User: The target is GDP-mannose pyrophosphatase from a Planctomycetota bacterium.

Target sequence: MNRIRGSDLMKPWTILRRETAFRNPILKVQQEVLVTPDGGETEWTVVELGDGVCVLPLGPTGFRMIRQYRPAVEEAVLEFPAGRREEGESVLDTARRELREEAGLEADRLTPLGWLWPLDGICRHRIHYVLAQNLSDVASAPEPFEDIVLETVERAELMRRLADGRLRDGVGAAGLSLLLAWEASGSESEAS

Starting nanobody, numbered sequentially like the target: EVQLVESGGGLVQPGGSLRLSCTASGMIFGIFVMGWYRQAPGNQRELAATISSRGVIDYADSVKGRFTISRDKNTVYLQMNSLKPEDTAVYYCHLKRSAGLVGDINYWGQGTQVTVSS

Here is the predicted structure of the unmutated complex.
């Protein structure tokens, strides 16, 4: 009888059944029955969301961020511009669109920083991160809504806010981690 | 619930002008894009002009220089000058409400007919 190695237990699980428990225009909730490599069955809830793009707009005086009310957490939250990829868009297409729509910006230089699973235990969705530099304000119409605040936050101050709990957007915090890793790797000198 | 109320369509001779308006009922909070799409018989619906809550304006190439979009709070206007027969279409008011990574919510008006007689 052949001995089962530990690496065989890390093989992909098999989906026996998948049933949509809830659906709206934003997401699907799937109930799945899975077979583990050792033949066991288990139930797993999965939230399917579309892929998204989070843009880190870095100007000469800091990051160009937004603050808006988020009903899910019942607070105004400081965030980077972000949104879902639409059909037919590349990651950079989405980054340009979200910069324009949410921050009123264009960028001459867009650098992909990679992607992450923001909540891999339950959510099937990737967030792609894009550094945006050489920023320009696009022409404005006369009246932005006052319930959305644009903030420029200097890099060191943003890091202080992260350290003392005044930056609680996990997607944004992960984006800062990718940016710092990219900068520390020396890749920024080759991208210029 | 947001409802879009459109007005301003009609019949006009080539070279003429029309002004469309669209008002979104209720309060609109957050980041949004309002504008106009059009659909000629036998064609797919296409963008004509949009304006965001941040004041970012975009036009289709076919209307640049002839159409002007503007917004006053939750009312959007489309001034259409130098109209051509190919501008004949149903014009739909559109509002896209952006919720970031949560996604977008789209609202459509019932459409208003613009006919440019040749």
């Amino acid at each position: 009888m052949n001995r089962i190695r530990g690496s065989d237990l890390m093989k992909p699980w098999t989906i026996l059944r998948r049933e949509t428990a809830f659906r709206n225009p934003i997401l699907k909730v799937q109930q799945e029955v899975l077979v583990t490599p050792d033949g066991g069955e288990t139930e797993w809830t999965v939230v399917e969301l579309g892929d998204g793009v989070c843009v880190l707009p870095l100007g000469p005086t800091g990051f160009r961020m937004i603050r808006q009310y988020r009903p899910a957490v019942e607070e105004a939250v400081l965030e980077f511009p972000a949104g879902r990829r639409e059909e037919g868009e590349s990651v950079l297409d989405t980054a340009r669109r979200e910069l324009r729509e949410e921050a009123g910006l264009e960028a001459d230089r867009l650098t992909p920083l990679g992607w992450l699973w923001p909540l891999d235990g339950i959510c099937r969705h990737r967030i792609h991160y894009v550094l945006a530099q050489n920023l320009s304000d696009v022409a404005s119409a006369p009246e932005p809504f006052e319930d959305i605040v644009l903030e420029t936050v200097e890099r060191a101050e943003l890091m202080r806010r992260l350290a003392d709990g005044r930056l609680r957007d996990g997607v944004g915090a992960a984006g800062l981690s990718l940016l710092l890793a990219w900068e520390a790797s020396g890749s920024e000198s080759e991208a210029s | 619930e947001v409802q879009l109320v459109e007005s301003g369509g009609g019949l006009v001779q080539p070279g003429g002008s029309l002004r469309l308006s669209c008002t979104a009922s209720g309060m609109i909070f957050g980041i949004f894009v309002m504008g106009w799409y059009r659909q000629a018989p036998g064609n797919q619906r296409e963008l004509a002009a949009t304006i965001s809550s941040r004041g970012v304006i975009d036009y289709a190439d076919s209307v640049k220089g002839r159409f002007t979009i503007s917004r006053d709070k939750n009312t959007v206007y489309l001034q259409m000058n130098s109209l051509k027969p190919e501008d004949t279409a149903v014009y739909y008011c559109h509002l896209k409400r952006s919720a970031g990574l949560v996604g977008d919510i789209n609202y459509w008006g019932q459409g208003t007919q613009v006919t440019v007689s040749s």

Model: Every structure and binding outcome here is a prediction from a modeled interface, not a measurement.

User: Would you expect asparagine in place of Gly55, with glycine in place of Lys96, to loosen the nanobody's hold?

Model: Yes, the predicted hold is far looser. In the starting design, our template, Gly55 in CDR2 makes a backbone hydrogen bond with target Ala141, and Lys96 in CDR3 forms salt bridges with target Glu86 and Glu101. Glycine cannot supply that charge, but the variant has no reliable pose, and either mutation could be responsible.

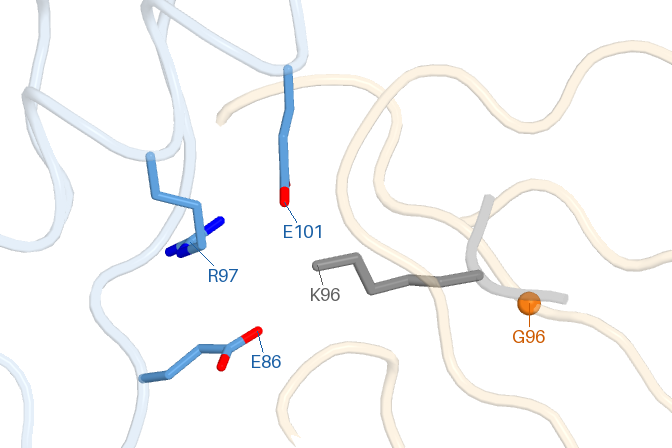
Glycine in place of Lys96 near target Glu86, Arg97 and Glu101, with the old side chain gray, the new residue orange and the target blue. Each close-up shows one of several predicted models, with close polar atoms joined by dashes; the text follows the consensus of the predictions, so the two can differ.

User: How does a variant with phenylalanine in place of Val56 compare with the template?

Model: It is predicted to bind far more weakly. Val56 in CDR2 rests against target Arg100 and Val138. The variant cannot be placed with confidence, so the contacts leave the drop unexplained.

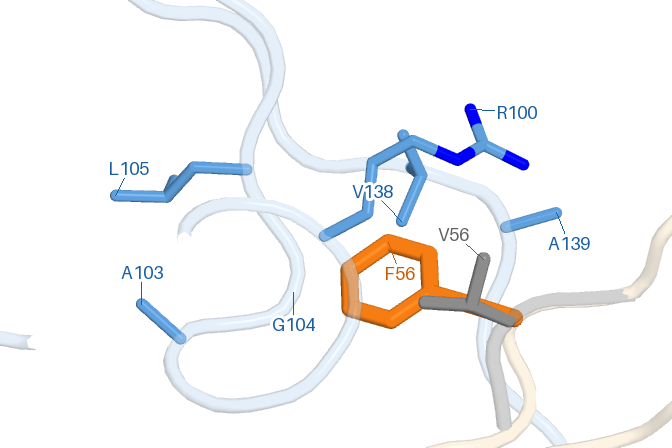
Phenylalanine in place of Val56, laid onto the template's pose near target Arg100 and Val138.

User: Is tyrosine in place of Phe32, with serine in place of Leu101, harmful or helpful?

Model: Neither, by the prediction, so the template stays. In CDR1, tyrosine keeps the contact with target Phe145. In CDR3, serine only grazes the pocket leucine filled, lined by target Gly52, Ala82, Gly83, Ile127 and Val171. New packing by binder Ile31 and Val102 may compensate.

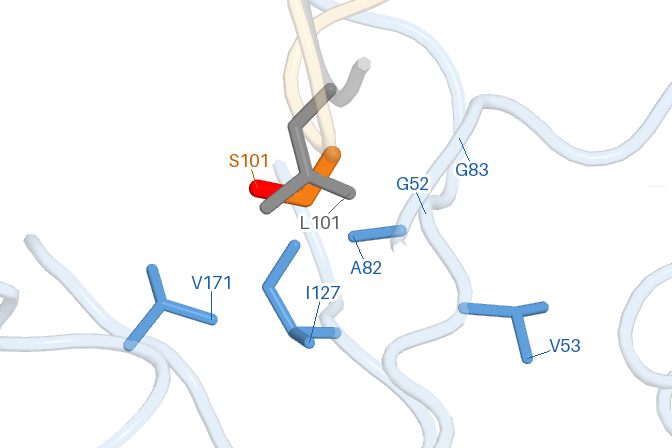
Serine in place of Leu101, among target Gly52, Ala82, Ile127 and Val171.

User: What does tyrosine in place of Gly100, with tryptophan in place of Val102, do to affinity?

Model: It lowers the predicted affinity. Gly100 lies lightly against target Arg70 and Ala82 through Arg84, while Val102 packs against target Ile26 and hydrogen-bonds through its backbone to Arg84. Two large rings may crowd this part of CDR3, though no dependable pose shows it.

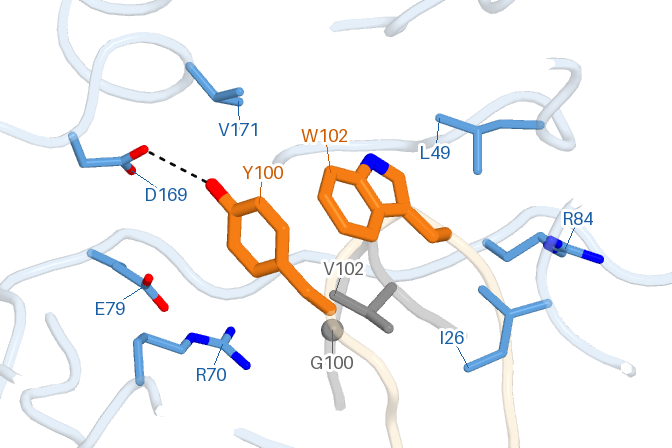
Tyrosine in place of Gly100 and tryptophan in place of Val102, near target Ile26, Arg70 and Arg84.

User: Would lysine in place of Val56, with asparagine in place of Gly103, loosen the hold?

Model: Yes, greatly, in the model, and the pose is uncertain. Lysine brings positive charge toward target Arg100, and asparagine adds a side chain where Gly103 brushes target Arg84. Either might be costly.

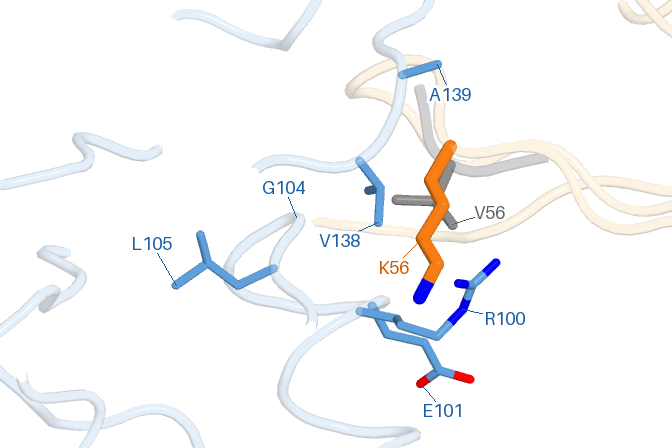
Lysine in place of Val56, laid onto the template's pose near target Arg100 and Val138.

User: Describe how a variant with arginine in place of Gly55 and phenylalanine in place of Leu101 binds.

Model: Far more weakly than the template, by prediction. Glycine allows backbone angles that arginine resists, which could matter beside target Ala141, and a rigid ring may not suit leucine's pocket. Without a trustworthy pose, both remain guesses.

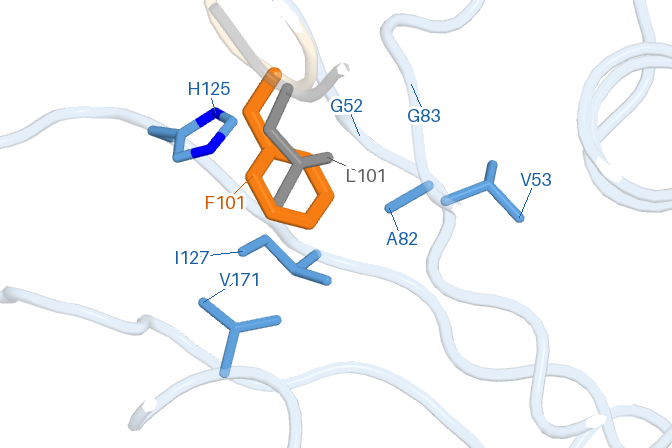
Phenylalanine in place of Leu101, among target Gly52, Ala82, Ile127 and Val171.

User: Is aspartate in place of Gly55, with isoleucine in place of Val102, harmful or helpful?

Model: Harmful in the prediction, with no settled pose. Isoleucine adds just one carbon beside target Ile26, so suspicion falls on losing Gly55. Still, each replacement of that glycine comes with a second mutation.

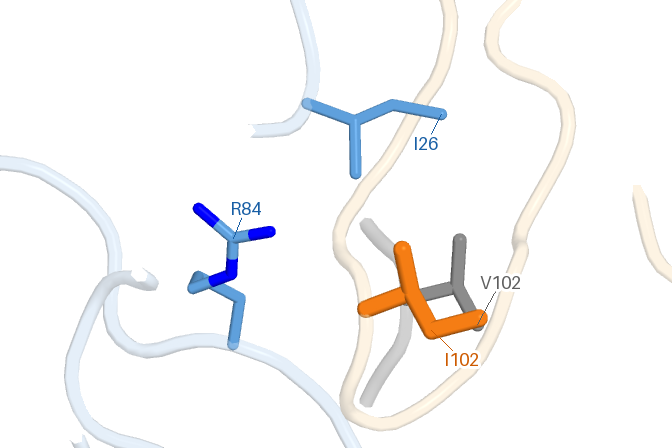
Isoleucine in place of Val102, beside target Ile26 and Arg84.

User: What does proline in place of Ile31 do to affinity?

Model: Nothing meaningful; predicted affinity holds steady. Proline packs against target Glu102 and Ile148 as isoleucine does, suggesting that either nonpolar shape serves in this CDR1 position. The template keeps Ile31.

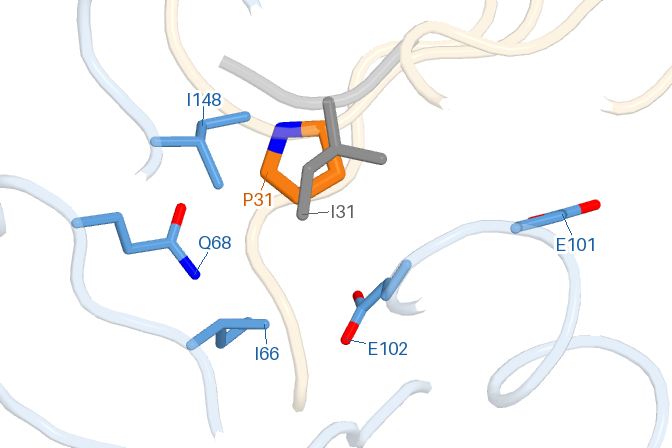
Proline in place of Ile31, near target Glu102 and Ile148.

User: Would you expect valine in place of Arg54, with leucine in place of Ala99, to loosen the hold?

Model: No, the predicted hold tightens, and this variant becomes the template. In CDR2, valine still packs against target Glu102, though arginine's hydrogen bond there and its contact with target Leu150 go. Leu99 keeps alanine's backbone hydrogen bond to target Arg70. Binder Gly55 gains a backbone bond with target Ser140, and binder Asp72 no longer sits near the like-charged target Glu143. A better-seated CDR2 may help, but neither mutation can be credited alone.

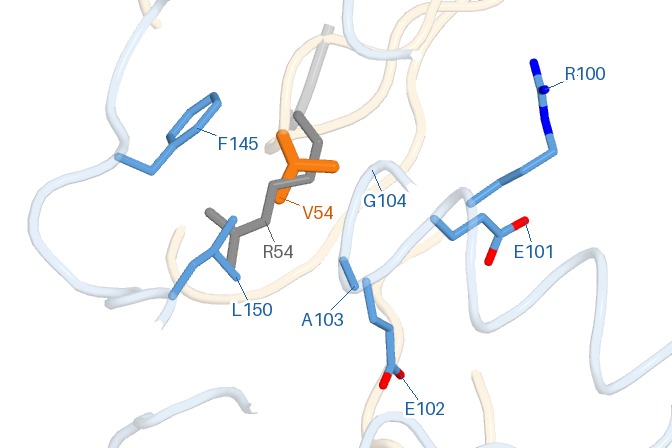
Valine in place of Arg54, near target Glu102, Ala103 and Leu150.

User: How does a variant with valine in place of Asp58 and glutamate in place of Leu101 compare?

Model: Its computed binding is far weaker, with no clear pose. Valine cannot form Asp58's salt bridge with target Arg100, and glutamate brings charge to a largely nonpolar pocket. Burying that charge is a plausible cost, though the effects cannot be separated.

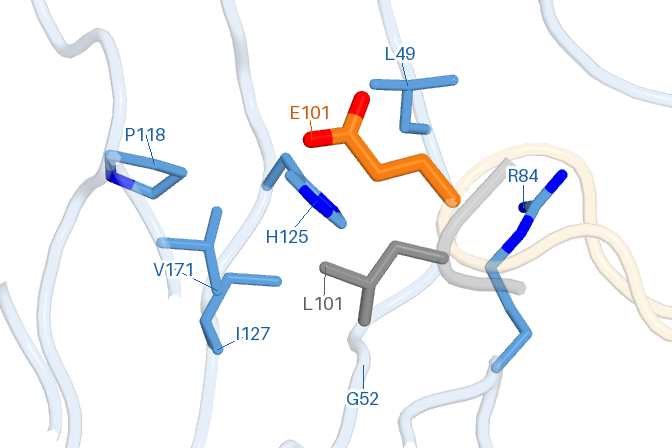
Glutamate in place of Leu101, laid onto the template's pose near target Gly52, Ile127 and Val171.

User: Is proline in place of Leu101 harmful or helpful?

Model: Helpful, the prediction says, and it joins the template. Proline keeps the packing against target Gly52, Ala82, Ile127 and Val171 but gives up the backbone hydrogen bond to Arg84. Binder Ser52 now hydrogen-bonds to the backbone of target Glu101, and binder Val102 trades target Ile26 for Leu49. The ring may stiffen CDR3 in a shape that fits.

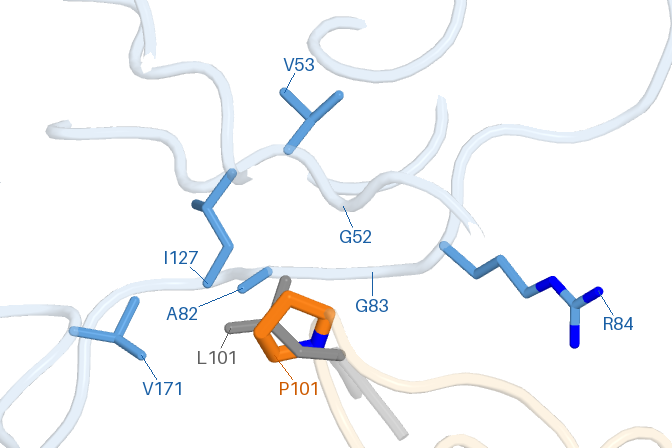
Proline in place of Leu101, among target Gly52, Ala82, Ile127 and Val171.

User: What does asparagine in place of Gly103 do to affinity on its own?

Model: It lowers the modeled affinity. Glycine only skims target Ile26 and Arg84, whereas asparagine packs against and hydrogen-bonds to both. Those gains don't explain the loss; perhaps the loop needs glycine's flexibility.

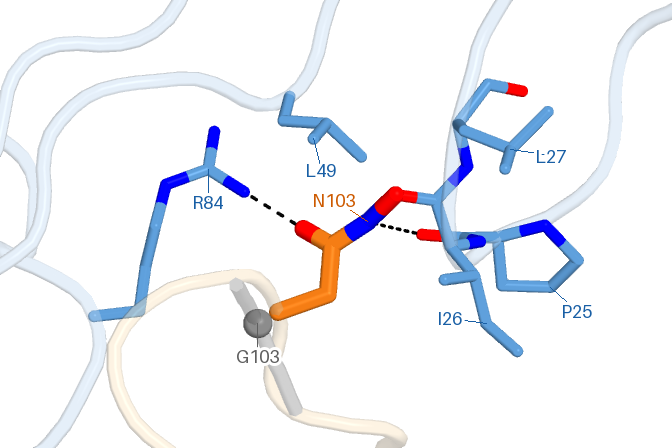
Asparagine in place of Gly103, beside target Ile26 and Arg84.

User: Would phenylalanine in place of Val56, now with leucine in place of Ile57, loosen the hold?

Model: No, it is predicted to tighten, and both mutations enter the template. Phe56 covers target Arg100 and Val138, where a ring offers more surface than valine. Leu57 makes no lasting contact, and binder Asp58 loses its salt bridge. Phenylalanine alone fares badly in the starting design, so its success presumably depends on Leu57, the mutations adopted since, or both.

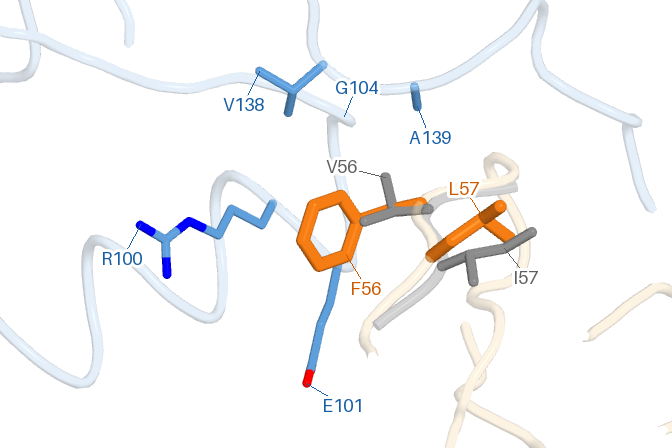
Phenylalanine in place of Val56 and leucine in place of Ile57, near target Arg100 and Val138.

User: Describe how a variant with aspartate in place of Gly103 binds.

Model: It is expected to bind far more weakly than the template. Aspartate gains a salt bridge with target Arg84 and packs against Ile26. As with asparagine, added contacts accompany a worse result, which suggests that glycine itself matters.

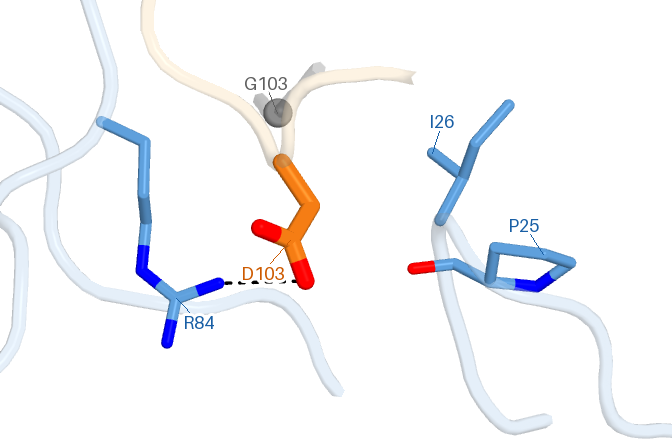
Aspartate in place of Gly103, beside target Ile26 and Arg84.

User: Is glutamate in place of Phe56, with leucine in place of Ile105, harmful or helpful?

Model: Very harmful, according to the model. Glutamate forms a salt bridge with target Arg100 but loses Val138, while Leu105 in CDR3 settles against target Ile26. An exposed ion pair probably repays little of the lost nonpolar packing, though Leu105 may share the blame.

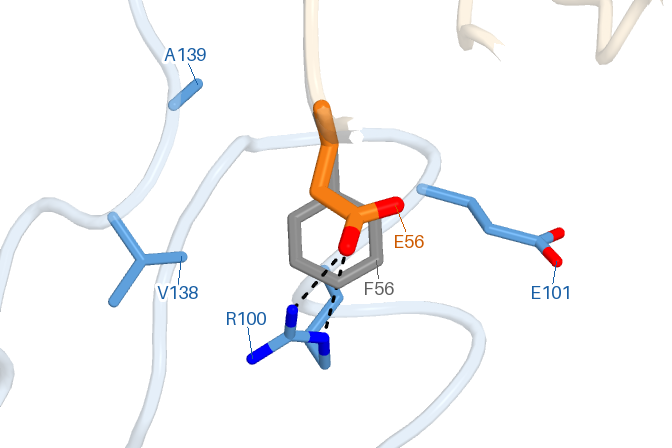
Glutamate in place of Phe56, near target Arg100 and Val138.

User: What does threonine in place of Leu99, with isoleucine in place of Pro101, do to affinity?

Model: Predicted affinity falls. Threonine loses leucine's packing against target Ile26 and its backbone bond to Arg70. Isoleucine keeps the pocket contacts and adds target Cys54, but binder Ser98 loses its hydrogen bond to target Glu102. Either mutation might have shifted the loop.

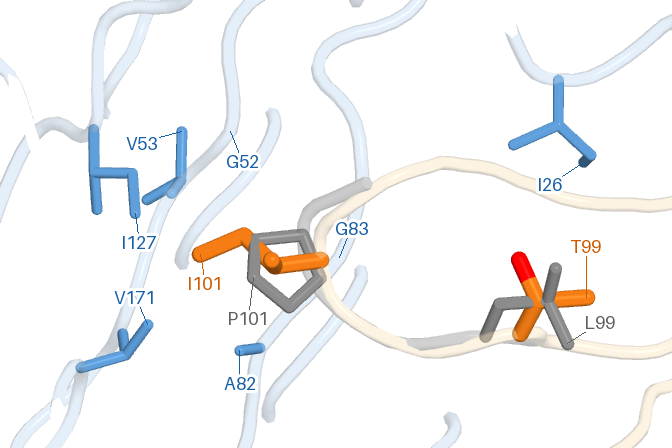
Threonine in place of Leu99 and isoleucine in place of Pro101, near target Ile26, Ala82 and Ile127.

User: Would leucine in place of Ser98, with tyrosine in place of Gly100, loosen the hold?

Model: Yes, sharply, in the prediction. Leucine touches target Glu102 but cannot make serine's hydrogen bond. Tyrosine enters the pocket, taking over target Gly52 and Ala82 from Pro101 and the Arg70 backbone bond from Leu99. It seems to displace its neighbors, although either mutation could drive the loss.

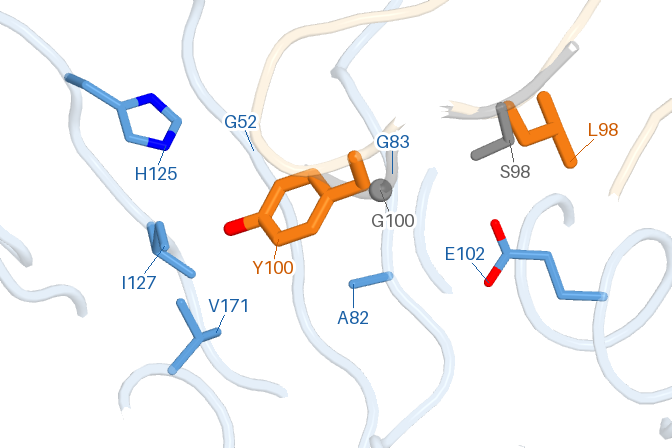
Leucine in place of Ser98 and tyrosine in place of Gly100, near target Gly52, Ala82, Glu102 and Ile127.

User: Which design is best overall?

Model: The template carrying Val54, Phe56, Leu57, Leu99 and Pro101. It is predicted to bind far better than the start, with a confidently modeled interface.

Final sequence: EVQLVESGGGLVQPGGSLRLSCTASGMIFGIFVMGWYRQAPGNQRELAATISSVGFLDYADSVKGRFTISRDKNTVYLQMNSLKPEDTAVYYCHLKRSLGPVGDINYWGQGTQVTVSS

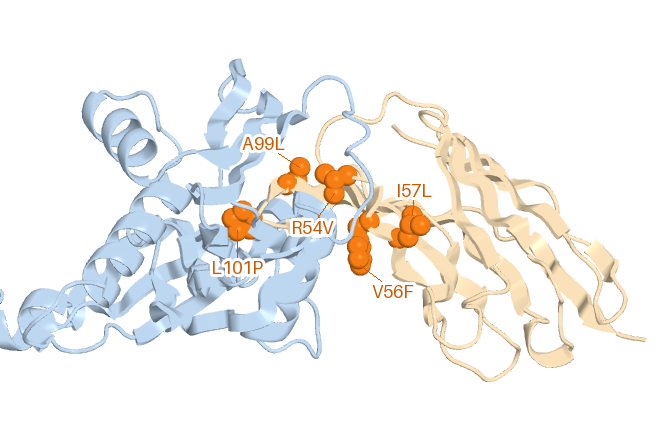
The whole final complex, with the target pale blue, the binder pale orange and side chains that differ from the start as orange spheres.

User: What does this target want from a binder?

Model: The predictions favor compact nonpolar packing supported by a few polar anchors. In CDR3, proline does best at position 101, in the pocket formed by target Gly52, Ala82 and Ile127. Beside it, Leu99 meets target Ile26 and Arg70, and Val102 meets target Leu49. Binder Lys96 pairs with target Glu86 and Glu101, and Ser98 hydrogen-bonds to target Glu102, though neither anchor is tested alone.

In CDR2, they favor valine at 54 against target Glu102 and Leu150, and phenylalanine at 56 over target Arg100 and Val138, at least alongside the other adopted mutations. In CDR1, binder Ile31 and Phe32 cover target Ile148 and Phe145, and proline and tyrosine, respectively, appear tolerated.

The predictions argue against replacing binder Gly103 and, less directly, against replacing Gly55 or Gly100 or putting charge at 56 or 101. An extra hydrogen bond or salt bridge is no guarantee of tighter predicted binding.